Reading the mutations of a nanobody against a glyoxalase-family protein

The starting design is a nanobody modelled against a glyoxalase/fosfomycin resistance/dioxygenase domain-containing protein from Actinomycetes, where it rests mainly on loops. All structures and binding changes described here are computed predictions, not experimental observations.

Target sequence: MAGTISTYVTFNGYTAEVLKHWQEVFGGELNLLTYADTKMEGMPFEPPADALAHGVLTLPGGLISGGDSMDGEYPIRDTAYSMLYNAESVEDARERIATMVAAGGEETMKFETAPWGGSYGQVFDKYGVMWSFSAM

Starting nanobody: EVQLLESGGGEVQPGGSLRLSCAASGFTFSNSLMSWYRQAPGKQREWVSHITPRSSTSYAESVKGRFTISRDNAKNTLYLQMSSLRAEDTAVYYCARVKLRGPNVSIVWGQGTLVTVKP

In silico complex, binder last:
Amino acid sequence: MAGTISTYVTFNGYTAEVLKHWQEVFGGELNLLTYADTKMEGMPFEPPADALAHGVLTLPGGLISGGDSMDGEYPIRDTAYSMLYNAESVEDARERIATMVAAGGEETMKFETAPWGGSYGQVFDKYGVMWSFSAM
Amino acid sequence: EVQLLESGGGEVQPGGSLRLSCAASGFTFSNSLMSWYRQAPGKQREWVSHITPRSSTSYAESVKGRFTISRDNAKNTLYLQMSSLRAEDTAVYYCARVKLRGPNVSIVWGQGTLVTVKP
């Protein structure tokens, strides 16, 4: 079996909320495991109810995983990394973009025909994550 | 270096009030899960309360309604307002920073401050 590569995201105590938003935008199956769901015997530690130990959003074409950090905030905006959604069609992309913007996102590049012939656009979601949208 | 310095402990009569403070340094306080724990003589250390980076709070059942946790991110200070104190609240109270990152959990403890509720 070949190895795979996927994105792992870490937010400061709200990763489950982010993954739920992405499920709202893209659909897919969401599997969440909170620290409260794990057995933390022997440790005088009480986890916050919604703190995420591990979560996976699964789409037909791939997955995104994530978990919380309460150790520090990582940069979300202005990083070398961003997300790319390769849509099934222009209509698919427009639907996802509209959902993301309606939830509080900011369209920063209008989704339209690009120099290479396909369509391309860019939206920052309500958490500041940059999403590029591509369709042929 | 992470430092947690508790203060505000002392002796109080039953039904009285105390406010504990914890001065924090050496880490990004606003992004941290901060907690209070206590240890009575001869007992195991037990969780009292926590406050998340987004200021969600939770309390042990034994203190709910009587204790209030808060934080001042500008001053890097954690508080515990204790009221309606009972003899059972006598303990050393510890400020704790819970370091949480994915599957990894660790706790850094302060030195503690003694609260005595006299009969």
């Amino acid at each position: 079996m070949a190895g795979t590569i996927s994105t792992y995201v870490t937010f400061n105590g709200y990763t489950a909320e982010v993954l739920k938003h992405w499920q709202e935008v893209f659909g897919g199956e969401l599997n969440l495991l909170t620290y409260a769901d794990t057995k933390m015997e022997g440790m005088p530690f009480e986890p916050p109810a919604d703190a995420l130990a591990h979560g996976v959003l699964t789409l037909p074409g791939g997955l995104i995983s994530g978990g919380d950090s309460m150790d520090g905030e990582y940069p979300i905006r202005d990083t070398a990394y961003s997300m790319l959604y390769n849509a099934e069609s222009v209509e698919d992309a427009r639907e996802r973009i509209a959902t993301m913007v309606a939830a509080g996102g900011e369209e920063t590049m209008k989704f339209e025909t690009a120099p290479w012939g396909g369509s391309y656009g860019q939206v920052f979601d309500k958490y500041g994550v940059m999403w590029s949208f591509s369709a042929m | 270096e992470v430092q947690l310095l508790e203060s505000g402990g002392g002796e109080v009569q039953p039904g009285g009030s105390l406010r504990l403070s914890c001065a924090a340094s050496g880490f990004t306080f606003s992004n941290s899960l901060m907690s209070w724990y206590r240890q009575a003589p001869g007992k195991q250390r037990e969780w009292v309360s926590h406050i998340t980076p987004r200021s969600s709070t939770s309390y042990a059942e034994s203190v709910k309604g009587r204790f209030t946790i808060s934080r001042d991110n500008a001053k890097n200070t954690l508080y515990l307002q204790m009221s309606s104190l009972r003899a059972e609240d006598t303990a050393v109270y510890y400020c704790a920073r819970v370091k949480l990152r994915g599957p990894n959990v660790s706790i850094v403890w302060g030195q503690g401050t003694l609260v005595t509720v006299k009969p």

Numbering runs sequentially along each chain, with no antibody scheme. Residues belong to the nanobody unless marked as the target's.

L33 of CDR1 lies against target F45, P48 and M70, bridging two loops. In CDR2, H50 meets target E46 and P48, while R54 pairs with target E17 on a helix. CDR3 sets L100 against target Y35 and M70 and gathers R97, K99 and R101 around target D71. Each variant is made from, and compared with, the best design so far, called the parent sequence.

Q: What does G102N do in CDR3?

A: Predicted binding is essentially unchanged, so the parent sequence stays. Glycine hydrogen-bonds through its backbone to target Y35 and D68. Asparagine instead rests on target Y35 and bonds to the backbone of target A53, while N31 loses its packing against target N12. The exchange appears roughly even.

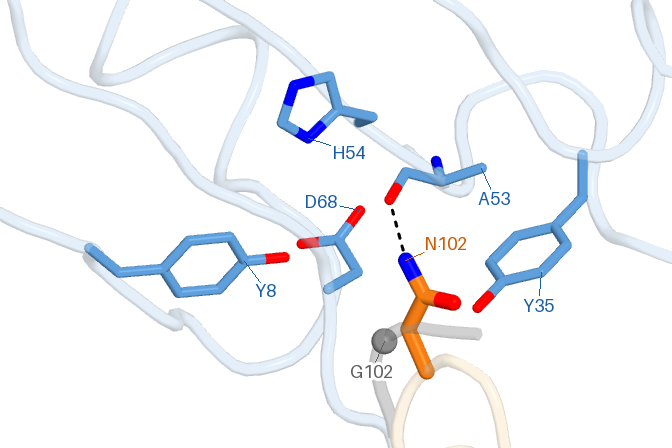
G102N, with the old residue gray, the new one orange and target Y8, Y35, A53, H54 and D68 blue. Dashes in these pictures mark polar contacts in a single prediction; the discussion ignores those that don't recur across predictions.

Q: How does S32Y in CDR1 fare?

A: It is predicted to diminish binding and is dropped. Serine only grazes target M70, and the tyrosine variant cannot be placed reliably. There may be too little room for a ring.

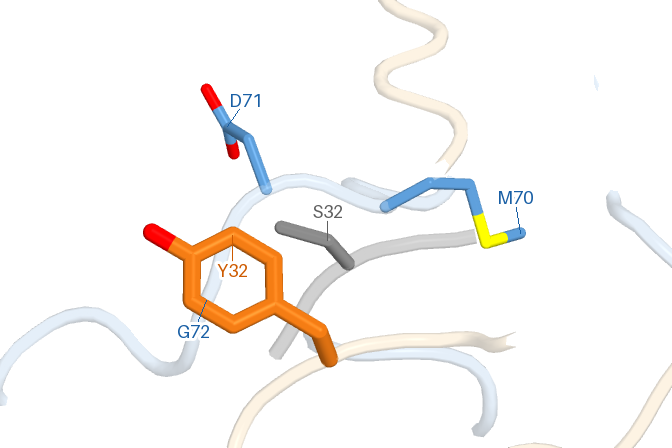
S32Y beside target M70, D71 and G72.

Q: What happens when H50N in CDR2 accompanies R97T in CDR3?

A: This variant is a poorer predicted binder. In the parent sequence, H50 touches target E46 and P48 and bonds to the former's backbone, while R97 forms a salt bridge with target D71. The new arrangement is uncertain, and neither mutation can be blamed alone.

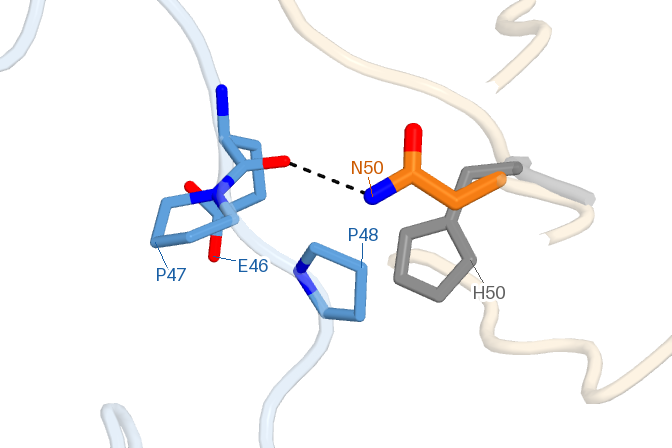
H50N beside target E46, P47 and P48.

Q: What follows from R54M in CDR2?

A: The mutation is predicted to diminish binding. Arginine lies against target Y14 and forms a salt bridge with target E17. No dependable pose emerges for the variant, but uncharged methionine cannot keep that bridge, which plausibly explains the loss.

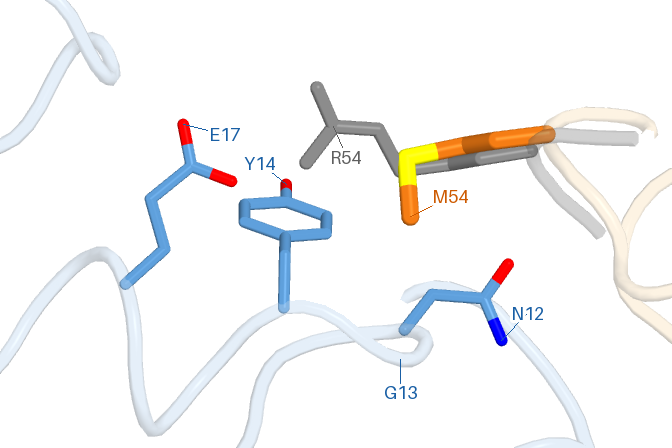
R54M laid onto the parent sequence's pose, near target N12, G13, Y14 and E17.

Q: How does N31K in CDR1 compare?

A: It is predicted to boost binding and enters the parent sequence. Lysine keeps asparagine's contacts with target N12, G72 and E73, adding a salt bridge to that glutamate and backbone hydrogen bonds to target D71 and G72. L33 gains a backbone bond to target M70, although G102 loses its bond to target D68. A positive charge seems to suit this acidic loop.

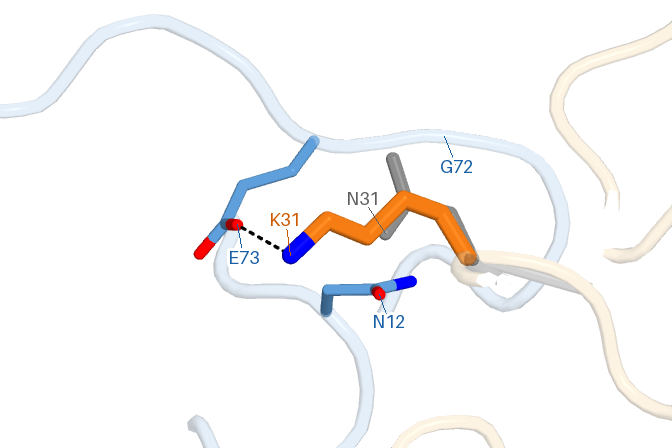
N31K with target N12, G72 and E73.

Q: What is the effect of K99R in CDR3?

A: Predicted binding holds level, and lysine stays. Both side chains touch target D71, and arginine adds a salt bridge to it. The contacts do not explain why this brings no benefit.

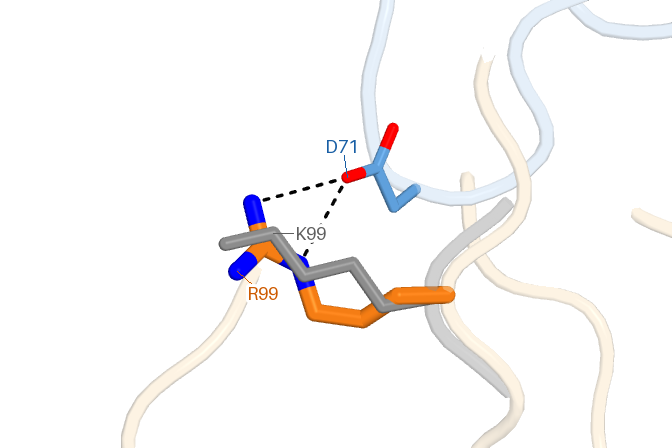
K99R next to target D71.

Q: What does S32W do in CDR1?

A: The variant is a far poorer predicted binder, with no trustworthy pose. Serine only brushes target M70 and D71, but its neighbours K31 and L33 both bond to that loop's backbone. Tryptophan may prevent such a close approach.

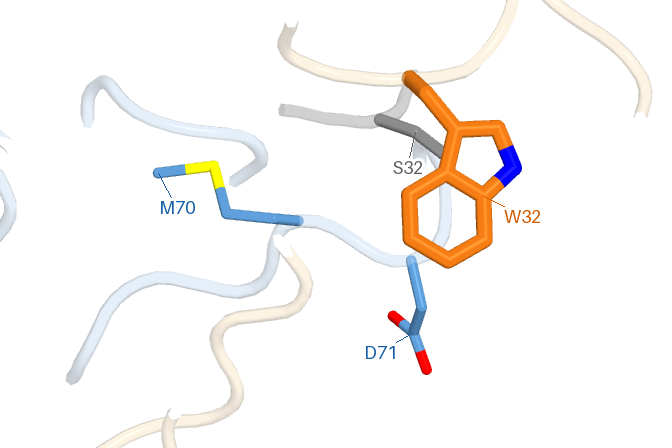
S32W next to target M70 and D71.

Q: How do K31H in CDR1 and L100Y in CDR3 fare together?

A: They are predicted to diminish binding sharply, and the variant's placement is unresolved. Mostly neutral histidine would probably give up lysine's salt bridge to target E73, while tyrosine may fit poorly where leucine meets target Y35, F45 and M70. Their effects cannot be separated.

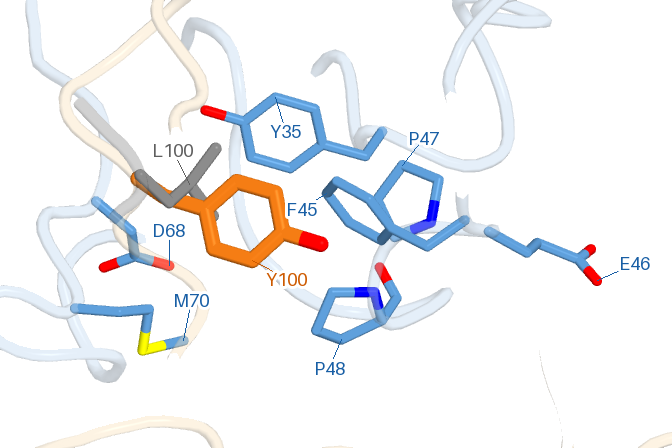
L100Y among target residues including Y35, F45 and M70.

Q: What comes of P53L in CDR2?

A: A much poorer predicted binder results. Proline nestles against target N12 and M70, whereas leucine's contacts cannot be assigned with confidence. The compact ring may both fit this spot and hold CDR2 in shape.

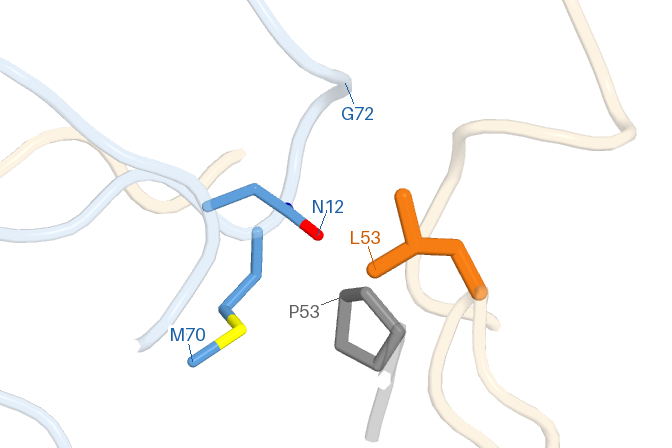
P53L near target N12, M70 and G72.

Q: What if S32Y and G102N are combined?

A: The pair is predicted to diminish binding greatly, leaving no convincing pose. In the parent sequence, serine skims target M70 and D71, and glycine bonds to target Y35. The earlier single mutations make tyrosine the likelier cause.

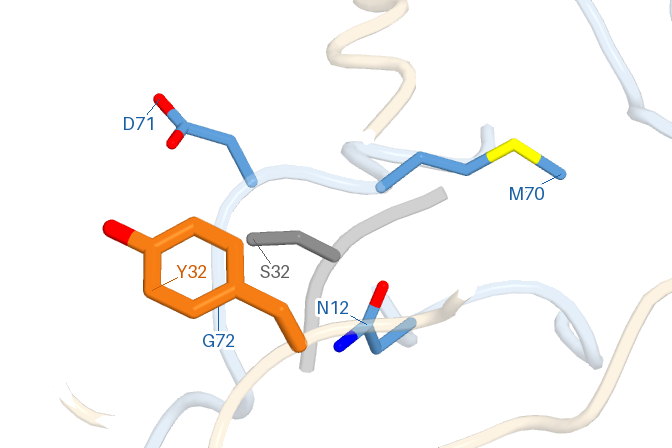
S32Y with target N12, M70, D71 and G72.

Q: What if S58G in CDR2 is combined with G102N?

A: This is a better predicted binder, and both mutations are carried forward. Position 58 has no lasting target contact before or after. N102 hydrogen-bonds to target Y35, as glycine did, and also to the backbone of target A53.

Elsewhere, T52 reaches target M70, S56 bonds to target D50 and R97 bridges to target D71, while Y37 and H50 lose bonds to target E46. Glycine at 58 might let CDR2 settle differently, but neither mutation is tested alone on this parent sequence, so the credit belongs to the pair.

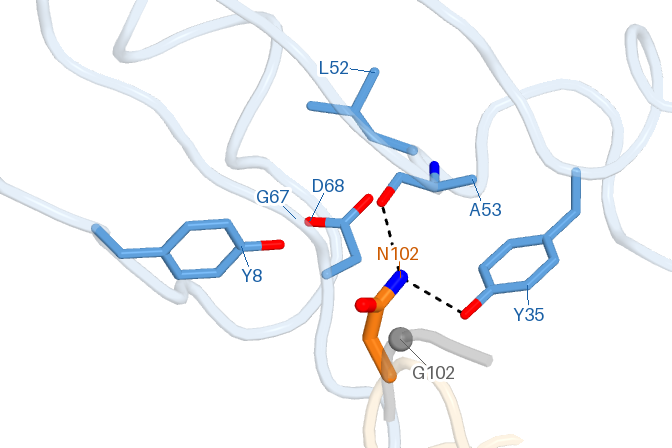
G102N among target Y8, Y35, L52, A53, G67 and D68.

Q: How does CDR3 respond to R97F with L100Y?

A: The variant is a far poorer predicted binder. Phenylalanine touches target D71 without arginine's salt bridge. Tyrosine keeps leucine's contacts, adds a hydrogen bond to target Y35 and reaches target M43 and F45, but L33 loses its packing on target M70. Added contacts do not guarantee a better fit, and either mutation could be responsible.

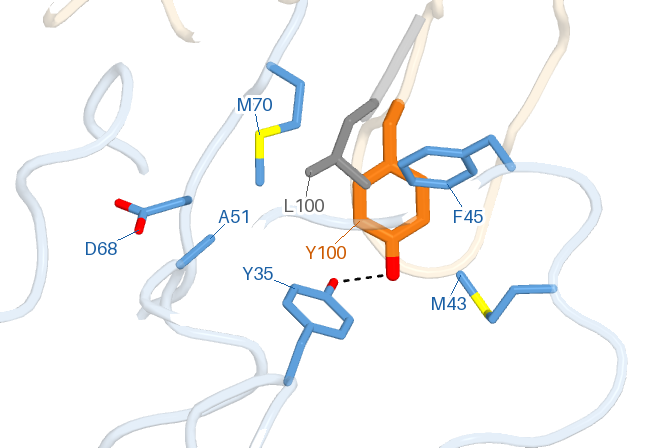
L100Y with target residues including Y35, M43, F45 and M70.

Q: What does H50V do in CDR2?

A: It is predicted to diminish binding severely. Histidine rests against target P48, and the valine variant finds no reliable position. A short, branched side chain may be unable to replace the flat ring against proline.

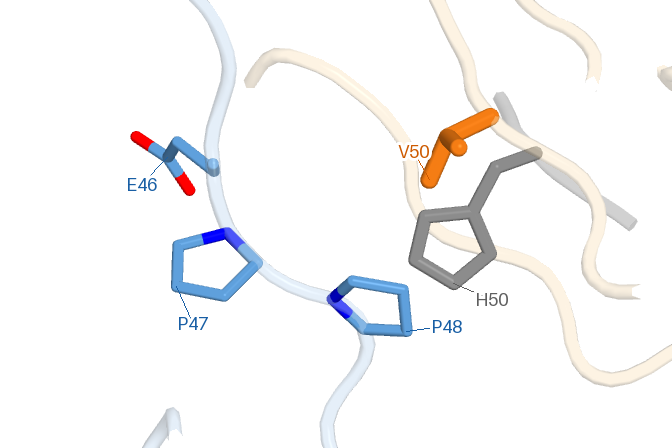
H50V near target E46, P47 and P48.

Q: How does S32Y fare alone on the present parent sequence?

A: It makes a much poorer predicted binder, whose pose is uncertain. Serine still makes only glancing contact with target M70 and D71, so crowding again seems likelier than a lost interaction.

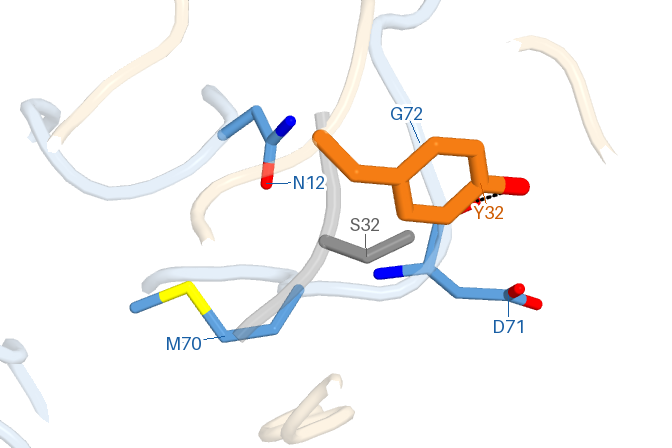
S32Y alongside target N12, M70, D71 and G72.

Q: What is the effect of L33F in CDR1?

A: The mutation is predicted to diminish binding steeply. Leucine fits among target F45, P48 and M70 and bonds to the methionine's backbone. Phenylalanine yields no credible complex, suggesting that shape matters here as well as hydrophobicity.

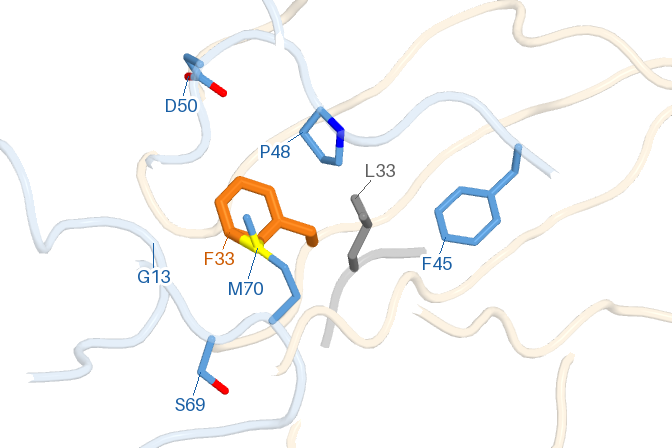
L33F amid target residues including F45, P48 and M70.

Q: What follows from R97N in CDR3?

A: It is predicted to boost binding and joins the parent sequence. Asparagine gives up the salt bridge to target D71 and makes no persistent contact itself. However, K99 now bridges to that aspartate, while R101 bonds to its backbone and to target Y74. Removing one of several clustered positive charges may let the others settle. Threonine and phenylalanine also remove the charge, but their accompanying mutations obscure the comparison.

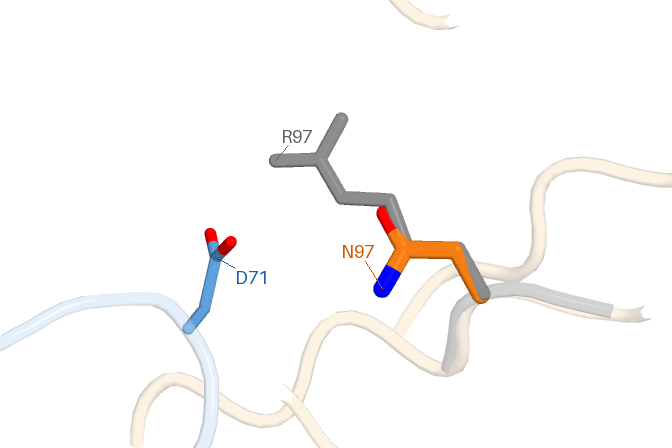
R97N near target D71.

Q: What does T57I do in CDR2?

A: Predicted binding stays about the same, so threonine remains. Neither residue steadily touches the target, and a hydrogen bond gained between Y37 and the backbone of target E46 brings no evident advantage.

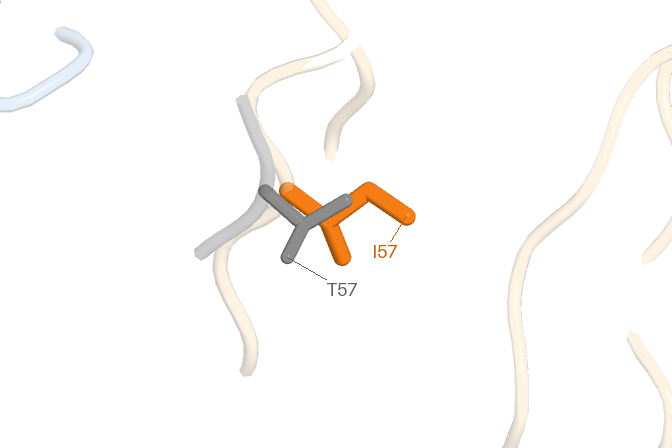
T57I, with no target residue close enough to be drawn.

The best design overall carries N31K, S58G, R97N and G102N. It is a far better predicted binder than the start, with a confidently modelled interface.

Final nanobody: EVQLLESGGGEVQPGGSLRLSCAASGFTFSKSLMSWYRQAPGKQREWVSHITPRSSTGYAESVKGRFTISRDNAKNTLYLQMSSLRAEDTAVYYCANVKLRNPNVSIVWGQGTLVTVKP

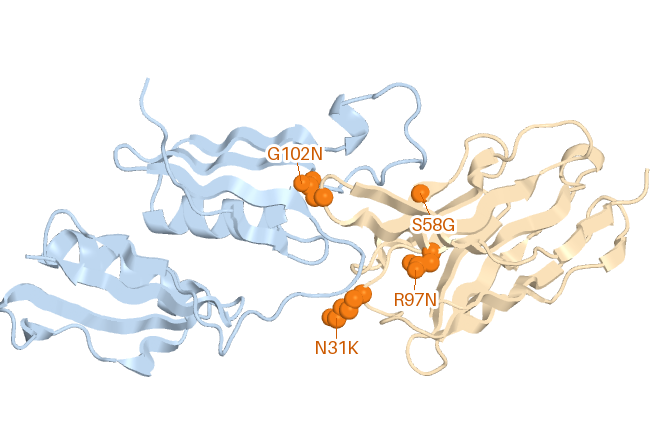
The final complex, with the target pale blue, the nanobody pale orange and side chains that differ from the start as orange spheres.

Against this target, the predictions favor closely fitted packing bordered by complementary charges. L33, V98, L100 and V105 cover the hydrophobic surface around target Y35, F45, P48 and M70, supported by the rings of H50 and P53. Positive side chains are favored at 31 for target E73, at 54 for target E17, and at 99 and 101 for target D71, with neutral asparagine preferred to arginine at 97. Asparagine at 102, favored alongside glycine at 58, supplies hydrogen bonds to target Y8, Y35 and A53.

The predictions argue against aromatic bulk at 32 or 33, valine at 50, leucine at 53 and methionine at 54. Tyrosine at 100 is also suspect, although it appears only in combination with other mutations.